# Recognition of a Moraxella EndoU domain protein by a nanobody

The target was an EndoU domain-containing protein from Moraxella bovoculi, possibly a single domain of it.

Target sequence: MSSHIFYLFPEDWSDEKIINATIQVGNTRSIATRPRDNATLHQFQIDGINIEVIKIGDNVTSSYPCGNNCTSLEDFIK

Starting nanobody: DVQLVESGGGLVQPGGSLRLSCAASESLSSIDNVAWYRQGPGEQRELVAVIALEGVKWYADSVKGRFTISRDNAKNMVYLLMSNLRPEDTAVYYCNRVERKPWGQGTQVTVSS

Computed backbone of the complex, before any changes:
């Protein structure tokens, strides 16, 4: 596939699967809201992969497999 | 099976704007993720933007801040508003449900330098 950002996900995940997972995680209840820009933090496991999504409003601004390094609430809101 | 038909392509100058349309043959309210893809000369088809039924949106880094995807379920339309166009945005643009195979004819966007 053509995007380097997607190489952080498993090699057998298509770009389409990555996007569907991103949207699914982004639809979960947020675990934190960042005061400076009202971004919301979302974390959910899809097919054994811990995924972190950040949105501003409805717009996804970040999606990546965070493993054991997902952003803490404390770090997100500071 | 839902058919999605692209339109609105054309020739524009760099820095210009263009709105692409994606018309659904059936109620768009029953269709989840709809995406715009593009394929430039000699390139693989790539995802550009996605909009979910609930309104969550995703954009490829190459178009963030310049393109806006939207959907109007009452009109059975999905749109891609392209602003500040660059020559590298030249491509055939396709709309489709994410992970669905039959592709439409697409709509050509040409950004002349």
């Amino acid at each position: 596939m053509s995007s380097h950002i997607f190489y952080l996900f498993p090699e057998d995940w298509s770009d389409e699967k990555i996007i569907n997972a991103t949207i699914q995680v982004g639809n979960t209840r947020s675990i934190a809201t960042r005061p400076r820009d009202n971004a919301t933090l979302h974390q959910f496991q899809i097919d054994g992969i811990n995924i972190e999504v950040i949105k501003i409003g409805d717009n996804v601004t970040s999606s990546y497999p965070c493993g054991n390094n997902c952003t803490s609430l404390e770090d997100f809101i500071k | 099976d839902v058919q999605l038909v692209e339109s609105g392509g054309g020739l524009v100058q760099p820095g210009g704007s263009l709105r692409l349309s994606c018309a659904a043959s059936e109620s768009l309210s029953s269709i989840d993720n709809v995406a715009w893809y593009r394929q430039g000369p000699g390139e693989q088809r790539e995802l550009v933007a996605v909009i979910a039924l609930e309104g969550v949106k995703w954009y490829a880094d190459s178009v963030k801040g310049r393109f806006t995807i939207s959907r109007d379920n009452a009109k059975n339309m999905v749109y891609l508003l392209m602003s500040n166009l660059r020559p590298e945005d030249t491509a055939v643009y396709y709309c489709n449900r994410v992970e669905r195979k039959p592709w439409g004819q697409g709509t050509q966007v040409t950004v002349s330098s």

The target's site centred on a helical surface, running from acidic Asp15 and Glu16 past Ile19, Asn20 and Ile23 to Asn27. Beside it lay Phe6, the loop residue Asp58 and the strand residues Lys55, Asn59 and Val60. Numbering is sequential along each chain and follows no antibody scheme. All mutations were in the nanobody, each set made on the best design so far. Every structure and effect here was computed from predicted complexes, and none was measured.

## 1. G55S and W58D

In CDR2, Gly55 grazed the target's Asp58, while Trp58 lay against its Phe6, Ile19 and Val60. The design was a far poorer predicted binder and was dropped. No reliable complex emerged. Replacing a large aromatic ring with a carboxylate beside hydrophobic residues was probably costly, although the serine may also have contributed.

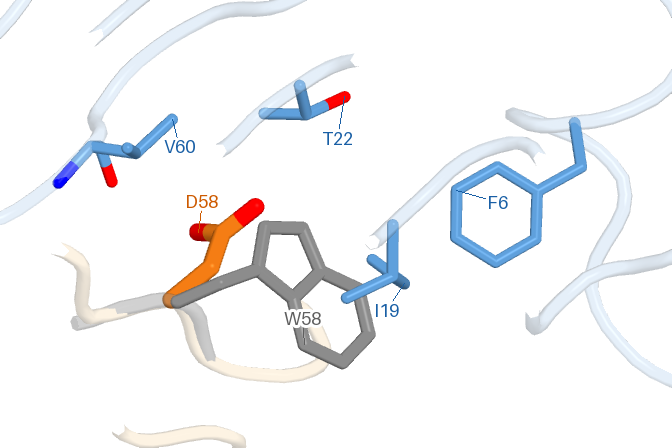
W58D, laid onto the earlier pose near target Phe6, Ile19 and Val60, with the old side chain gray, the new one orange and target residues blue. Only one of the repeated predictions is pictured each time, with dashes for its possible hydrogen bonds; the text counts only contacts that most of the models share.

## 2. V56I and Y59M

Val56 of CDR2 touched the target's Ile23 and Lys55, and Tyr59 brushed its Asn59. Predicted binding was essentially unchanged, so the starting design stayed. Ile56 reached additionally to the target's Gly26 and Asn27, while Met59 made no lasting contact. Elsewhere, Val50 lost the target's Ile23 and Glu99 lost a hydrogen bond, so gains and losses may have cancelled.

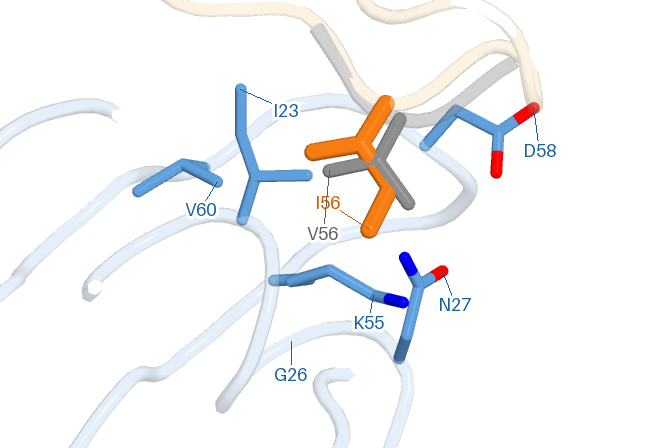
V56I beside target Ile23, Gly26, Asn27 and Lys55.

## 3. G55S and E99R

Gly55 lay at the edge of the target's Asp58. Glu99, in CDR3, rested against the target's Glu16 and hydrogen-bonded to the backbone of its Lys17. The pair was predicted to weaken binding greatly and was discarded. The nanobody could not be placed with confidence. Suspicion fell on G55S, shared with design 1, since glycine permits backbone turns that other residues resist.

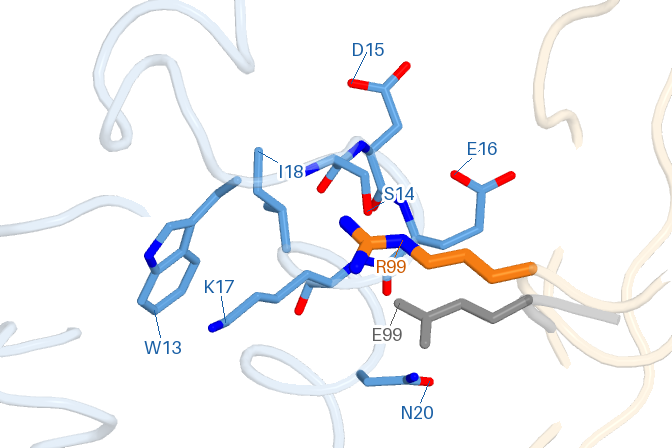
E99R, laid onto the earlier pose near target Glu16 and Lys17.

## 4. D32N and V56A

Asp32 of CDR1 had no persistent contact, whereas Val56 lay against the target's Ile23 and Lys55. This was a much poorer predicted binder, and neither mutation was kept. Its position on the target was uncertain. Alanine probably covered too little of Ile23, though an indirect effect of D32N could not be excluded.

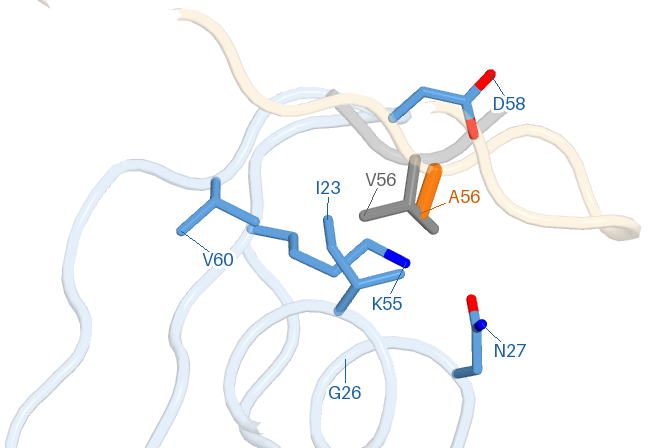
V56A near target Ile23 and Lys55.

## 5. V98M and E99R

Val98 and Glu99 of CDR3 both touched the target's Glu16, and Glu99 also bonded to the backbone of its Lys17. The mutations were predicted to strengthen binding greatly, giving a new best design so far.

Met98 touched the target's Ile19 as well as Glu16, Arg99 formed a salt bridge with Glu16, and framework Tyr37 settled against that same glutamate. Longer hydrophobic reach and the removal of like charges were both plausible causes. The result also made G55S the likelier liability in design 3.

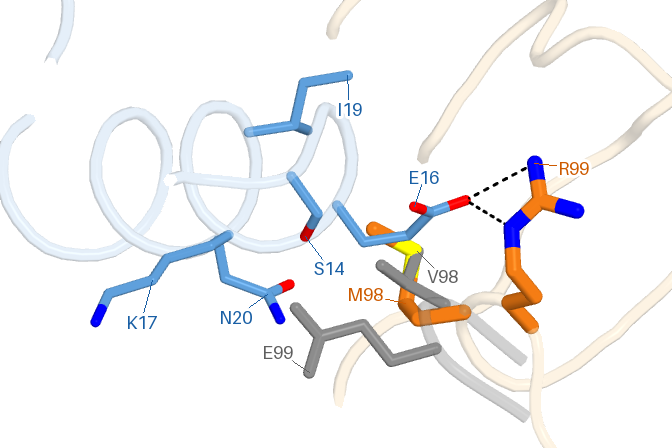
V98M and E99R near target Glu16, Lys17 and Ile19.

## 6. E54Q and M98I

Glu54 of CDR2 touched and hydrogen-bonded to the target's Asn27, while Met98 spanned its Glu16 and Ile19. A far poorer predicted binder resulted, and design 5 stood.

Gln54 retained the hydrogen bond but less of the packing. Ile98 touched the target's Glu16 and Asn20 but missed Ile19. Tyr37 lost its hydrogen bond to Glu16, although Trp58 regained contact with the target's Val60. Branched isoleucine may have fitted less well than flexible methionine.

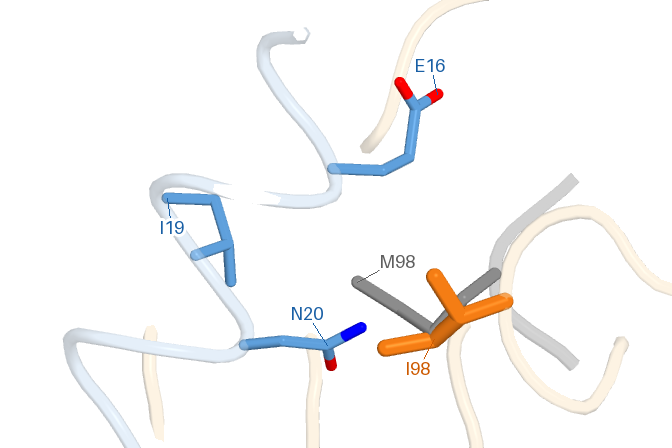
M98I beside target Glu16, Ile19 and Asn20.

## 7. V50E and Y59F

Val50 of CDR2 sat against the target's Ile19 and Ile23, and Tyr59 only skimmed its Asn59. Predicted binding weakened sharply, and the pair was set aside. No dependable arrangement was found. Burying a charge against isoleucines seemed a likelier cause than losing a peripheral hydroxyl.

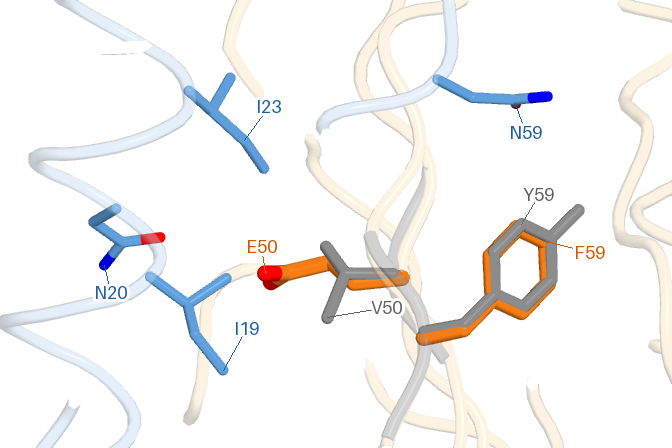
V50E and Y59F, laid onto the earlier pose near target Ile19, Ile23 and Asn59.

## 8. R99N and K101P

Arg99 lay against the target's Glu16 and formed a salt bridge with it, while Lys101 of CDR3 had no regular partner. The design was a better predicted binder and became the best design so far.

Asn99 still touched Glu16, and Pro101 stayed clear of the target. The salt bridge was thus dispensable here. Proline may have stiffened the loop, but the contacts did not explain the gain.

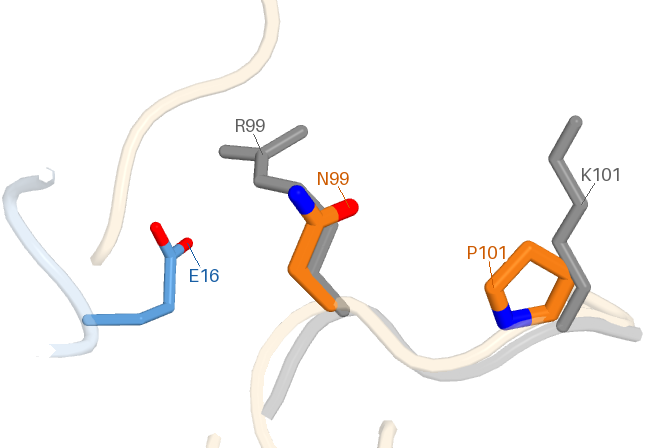
R99N and K101P near target Glu16.

## 9. V50A and N99G

Val50 contacted the target's Ile19 and Ile23, and Asn99 its Glu16. The result was a comparable predicted binder, so design 8 was retained. Ala50 and Gly99 only just reached those partners, suggesting that neither position needed its full side chain.

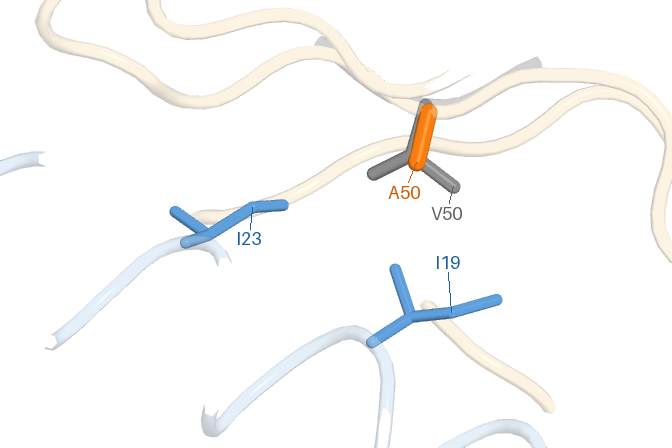
V50A near target Ile19 and Ile23.

## 10. K57L and N99Q

Lys57 of CDR2 made backbone-to-backbone hydrogen bonds with the target's Asp58 and Val60, plus a salt bridge to Asp58. Asn99 touched the target's Glu16. These mutations were predicted to weaken binding severely and were not kept.

The complex was too uncertain to interpret. Leucine could not supply the salt bridge, and because position 99 had accepted both arginine and glycine, K57L was the stronger suspect.

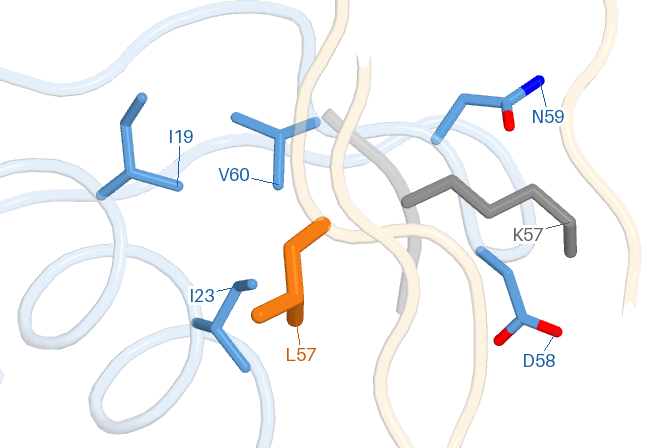
K57L, laid onto the earlier pose near target Asp58, Asn59 and Val60.

## 11. V50Y and G55L

Val50 faced the target's Ile19 and Ile23, with Gly55 just within reach of its Asp58. The design was dropped as a far poorer predicted binder. It had no trustworthy binding orientation. Tyrosine may have crowded the helix, leucine may have strained CDR2, or both.

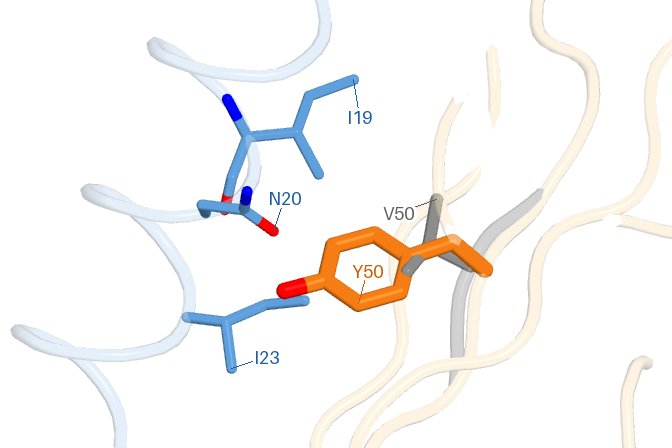
V50Y, laid onto the earlier pose near target Ile19, Asn20 and Ile23.

## 12. V50M and V56N

Val50 and Val56 shared the target's Ile23, with Val50 also touching Ile19 and Val56 touching Lys55. Binding was predicted to be much weaker, and design 8 remained. No convincing complex formed in the model. Methionine may have been too long for its space, and asparagine too polar to cover an isoleucine.

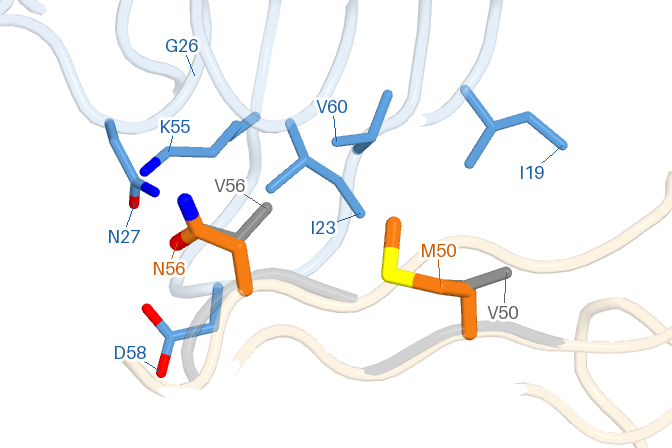
V50M and V56N, laid onto the earlier pose near target Ile19, Ile23 and Lys55.

## 13. N33P and G55K

Asn33 of CDR1 hydrogen-bonded to the target's Asn20, and Gly55 lightly touched its Asp58. This proved a much poorer predicted binder and was discarded.

Pro33 lay against the target's Ile23 without the hydrogen bond. Lys55 of the nanobody reached the target's Asp58, but Lys57 lost its salt bridge there, and framework Leu47 lost the target's Asp15. The new packing apparently failed to repay these losses.

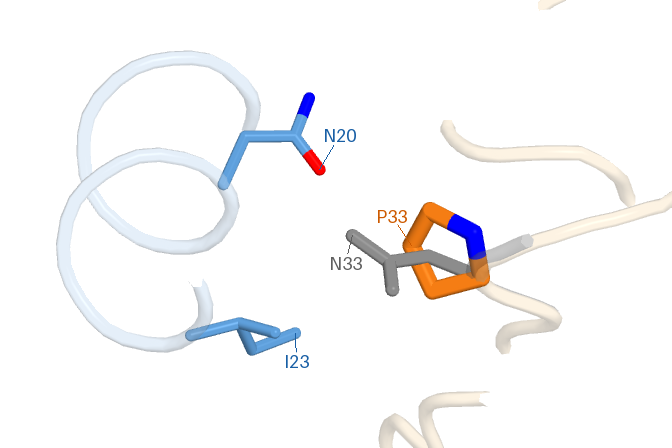
N33P beside target Asn20 and Ile23.

## 14. G55L and K57R

Gly55 grazed the target's Asp58, while Lys57 held the salt bridge to it and the backbone bonds to Asp58 and Val60. The pair was predicted to weaken binding greatly and was not adopted.

Arg57 preserved those interactions and Leu55 still only grazed Asp58, though Leu47 lost the target's Asp15. The contacts explained little, but the result again fitted a backbone preference for glycine at position 55.

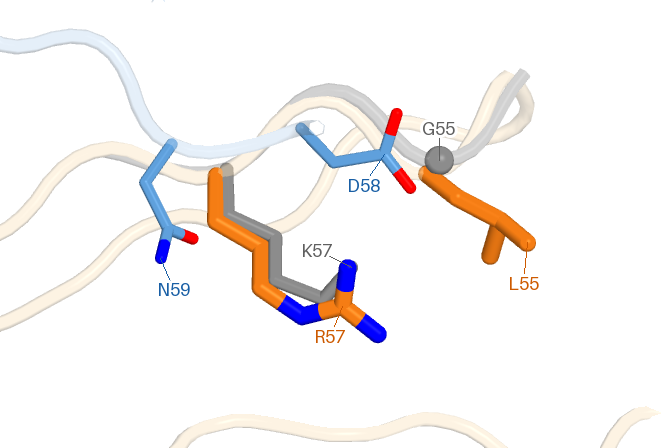
G55L and K57R near target Asp58 and Asn59.

## 15. M98D and N99S

Met98 lay across the target's Glu16 and Ile19, and Asn99 touched Glu16. The design was a far poorer predicted binder, leaving design 8 in place. Its docking was unresolved. Aspartate probably both gave up the hydrophobic contact and repelled Glu16.

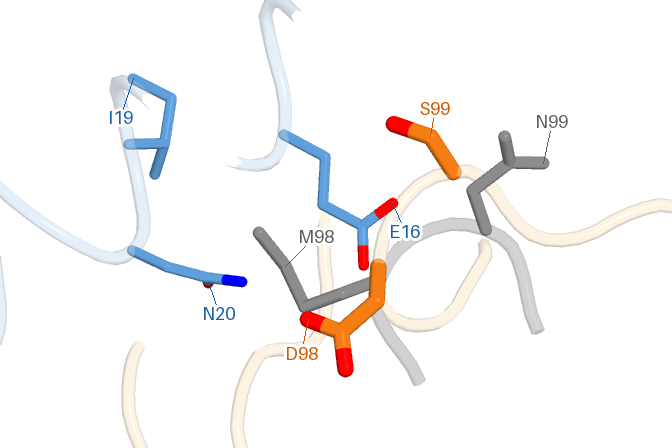
M98D and N99S near target Glu16, Ile19 and Asn20.

## 16. N33G and K57Y

Asn33 hydrogen-bonded to the target's Asn20, and Lys57 paired with its Asp58 and Val60. Predicted binding fell steeply, and both mutations were abandoned. The model gave no reliable placement. Glycine could not make the side-chain hydrogen bond, nor tyrosine the salt bridge, and either loss may have mattered.

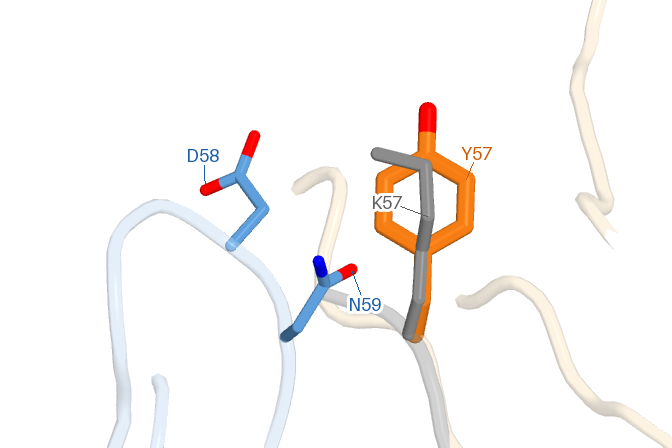
K57Y, laid onto the earlier pose near target Asp58 and Asn59.

## 17. A52G and E54Q

In CDR2, Ala52 skimmed the target's Ile23, while Glu54 touched and hydrogen-bonded to its Asn27. The mutations were predicted to strengthen binding and were kept.

Gly52 remained marginally in contact with Ile23, and Gln54 lay against Asn27 without the hydrogen bond. No new contact explained the gain, though added backbone freedom or removal of a charge may have helped. The presence of E54Q here made M98I the likelier liability in design 6.

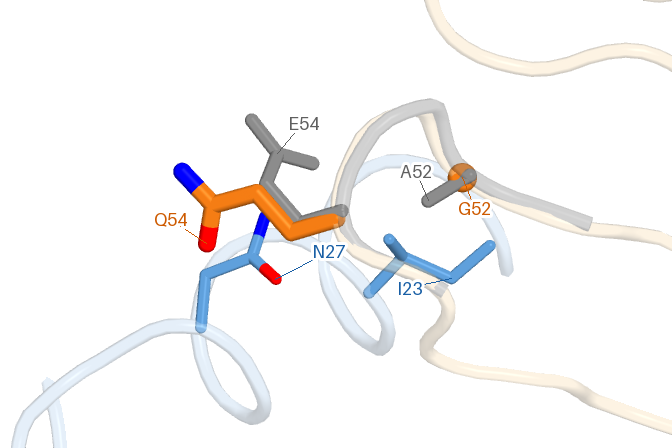
A52G and E54Q near target Ile23 and Asn27.

## What the target wants from a binder

Design 17 was the best overall. It carried A52G, E54Q, V98M, E99N and K101P, had a confidently modelled interface, and was a far better predicted binder than the starting nanobody.

Final sequence: DVQLVESGGGLVQPGGSLRLSCAASESLSSIDNVAWYRQGPGEQRELVAVIGLQGVKWYADSVKGRFTISRDNAKNMVYLLMSNLRPEDTAVYYCNRMNRPPWGQGTQVTVSS

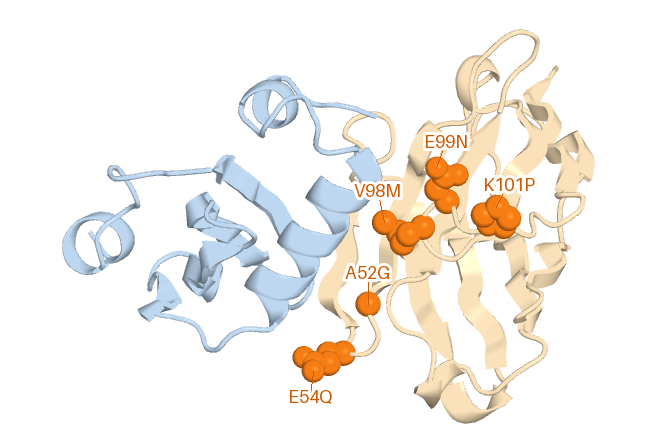
The final complex, with the target pale blue, the nanobody pale orange and side chains that differ from the start as orange spheres.

Because mutations came in pairs, preferences at single positions remain inferences. The predictions favored hydrophobic cover for the target's Ile19 and Ile23: a small side chain at nanobody position 50, valine or isoleucine at 56, tryptophan at 58, which also reached Phe6, and flexible methionine at 98. Framework Leu47, never mutated, added to this cover.

Around that patch, they favored Asn33 bonded to the target's Asn20, Tyr37 bonded to its Glu16, and Lys57 pairing with its Asp58 and Val60 through the backbone and with Asp58 by charge. Position 99 was permissive, and the best design had neutral amides there and at 54, with Gly52 and Pro101.

The predictions argued against acidic residues at 50, 58 or 98, bulky ones at 50, alanine or asparagine at 56, and losing Asn33 or the positive charge at 57. Gly55 appeared best left alone: it scarcely touched the target, yet every design that replaced it was a far poorer predicted binder.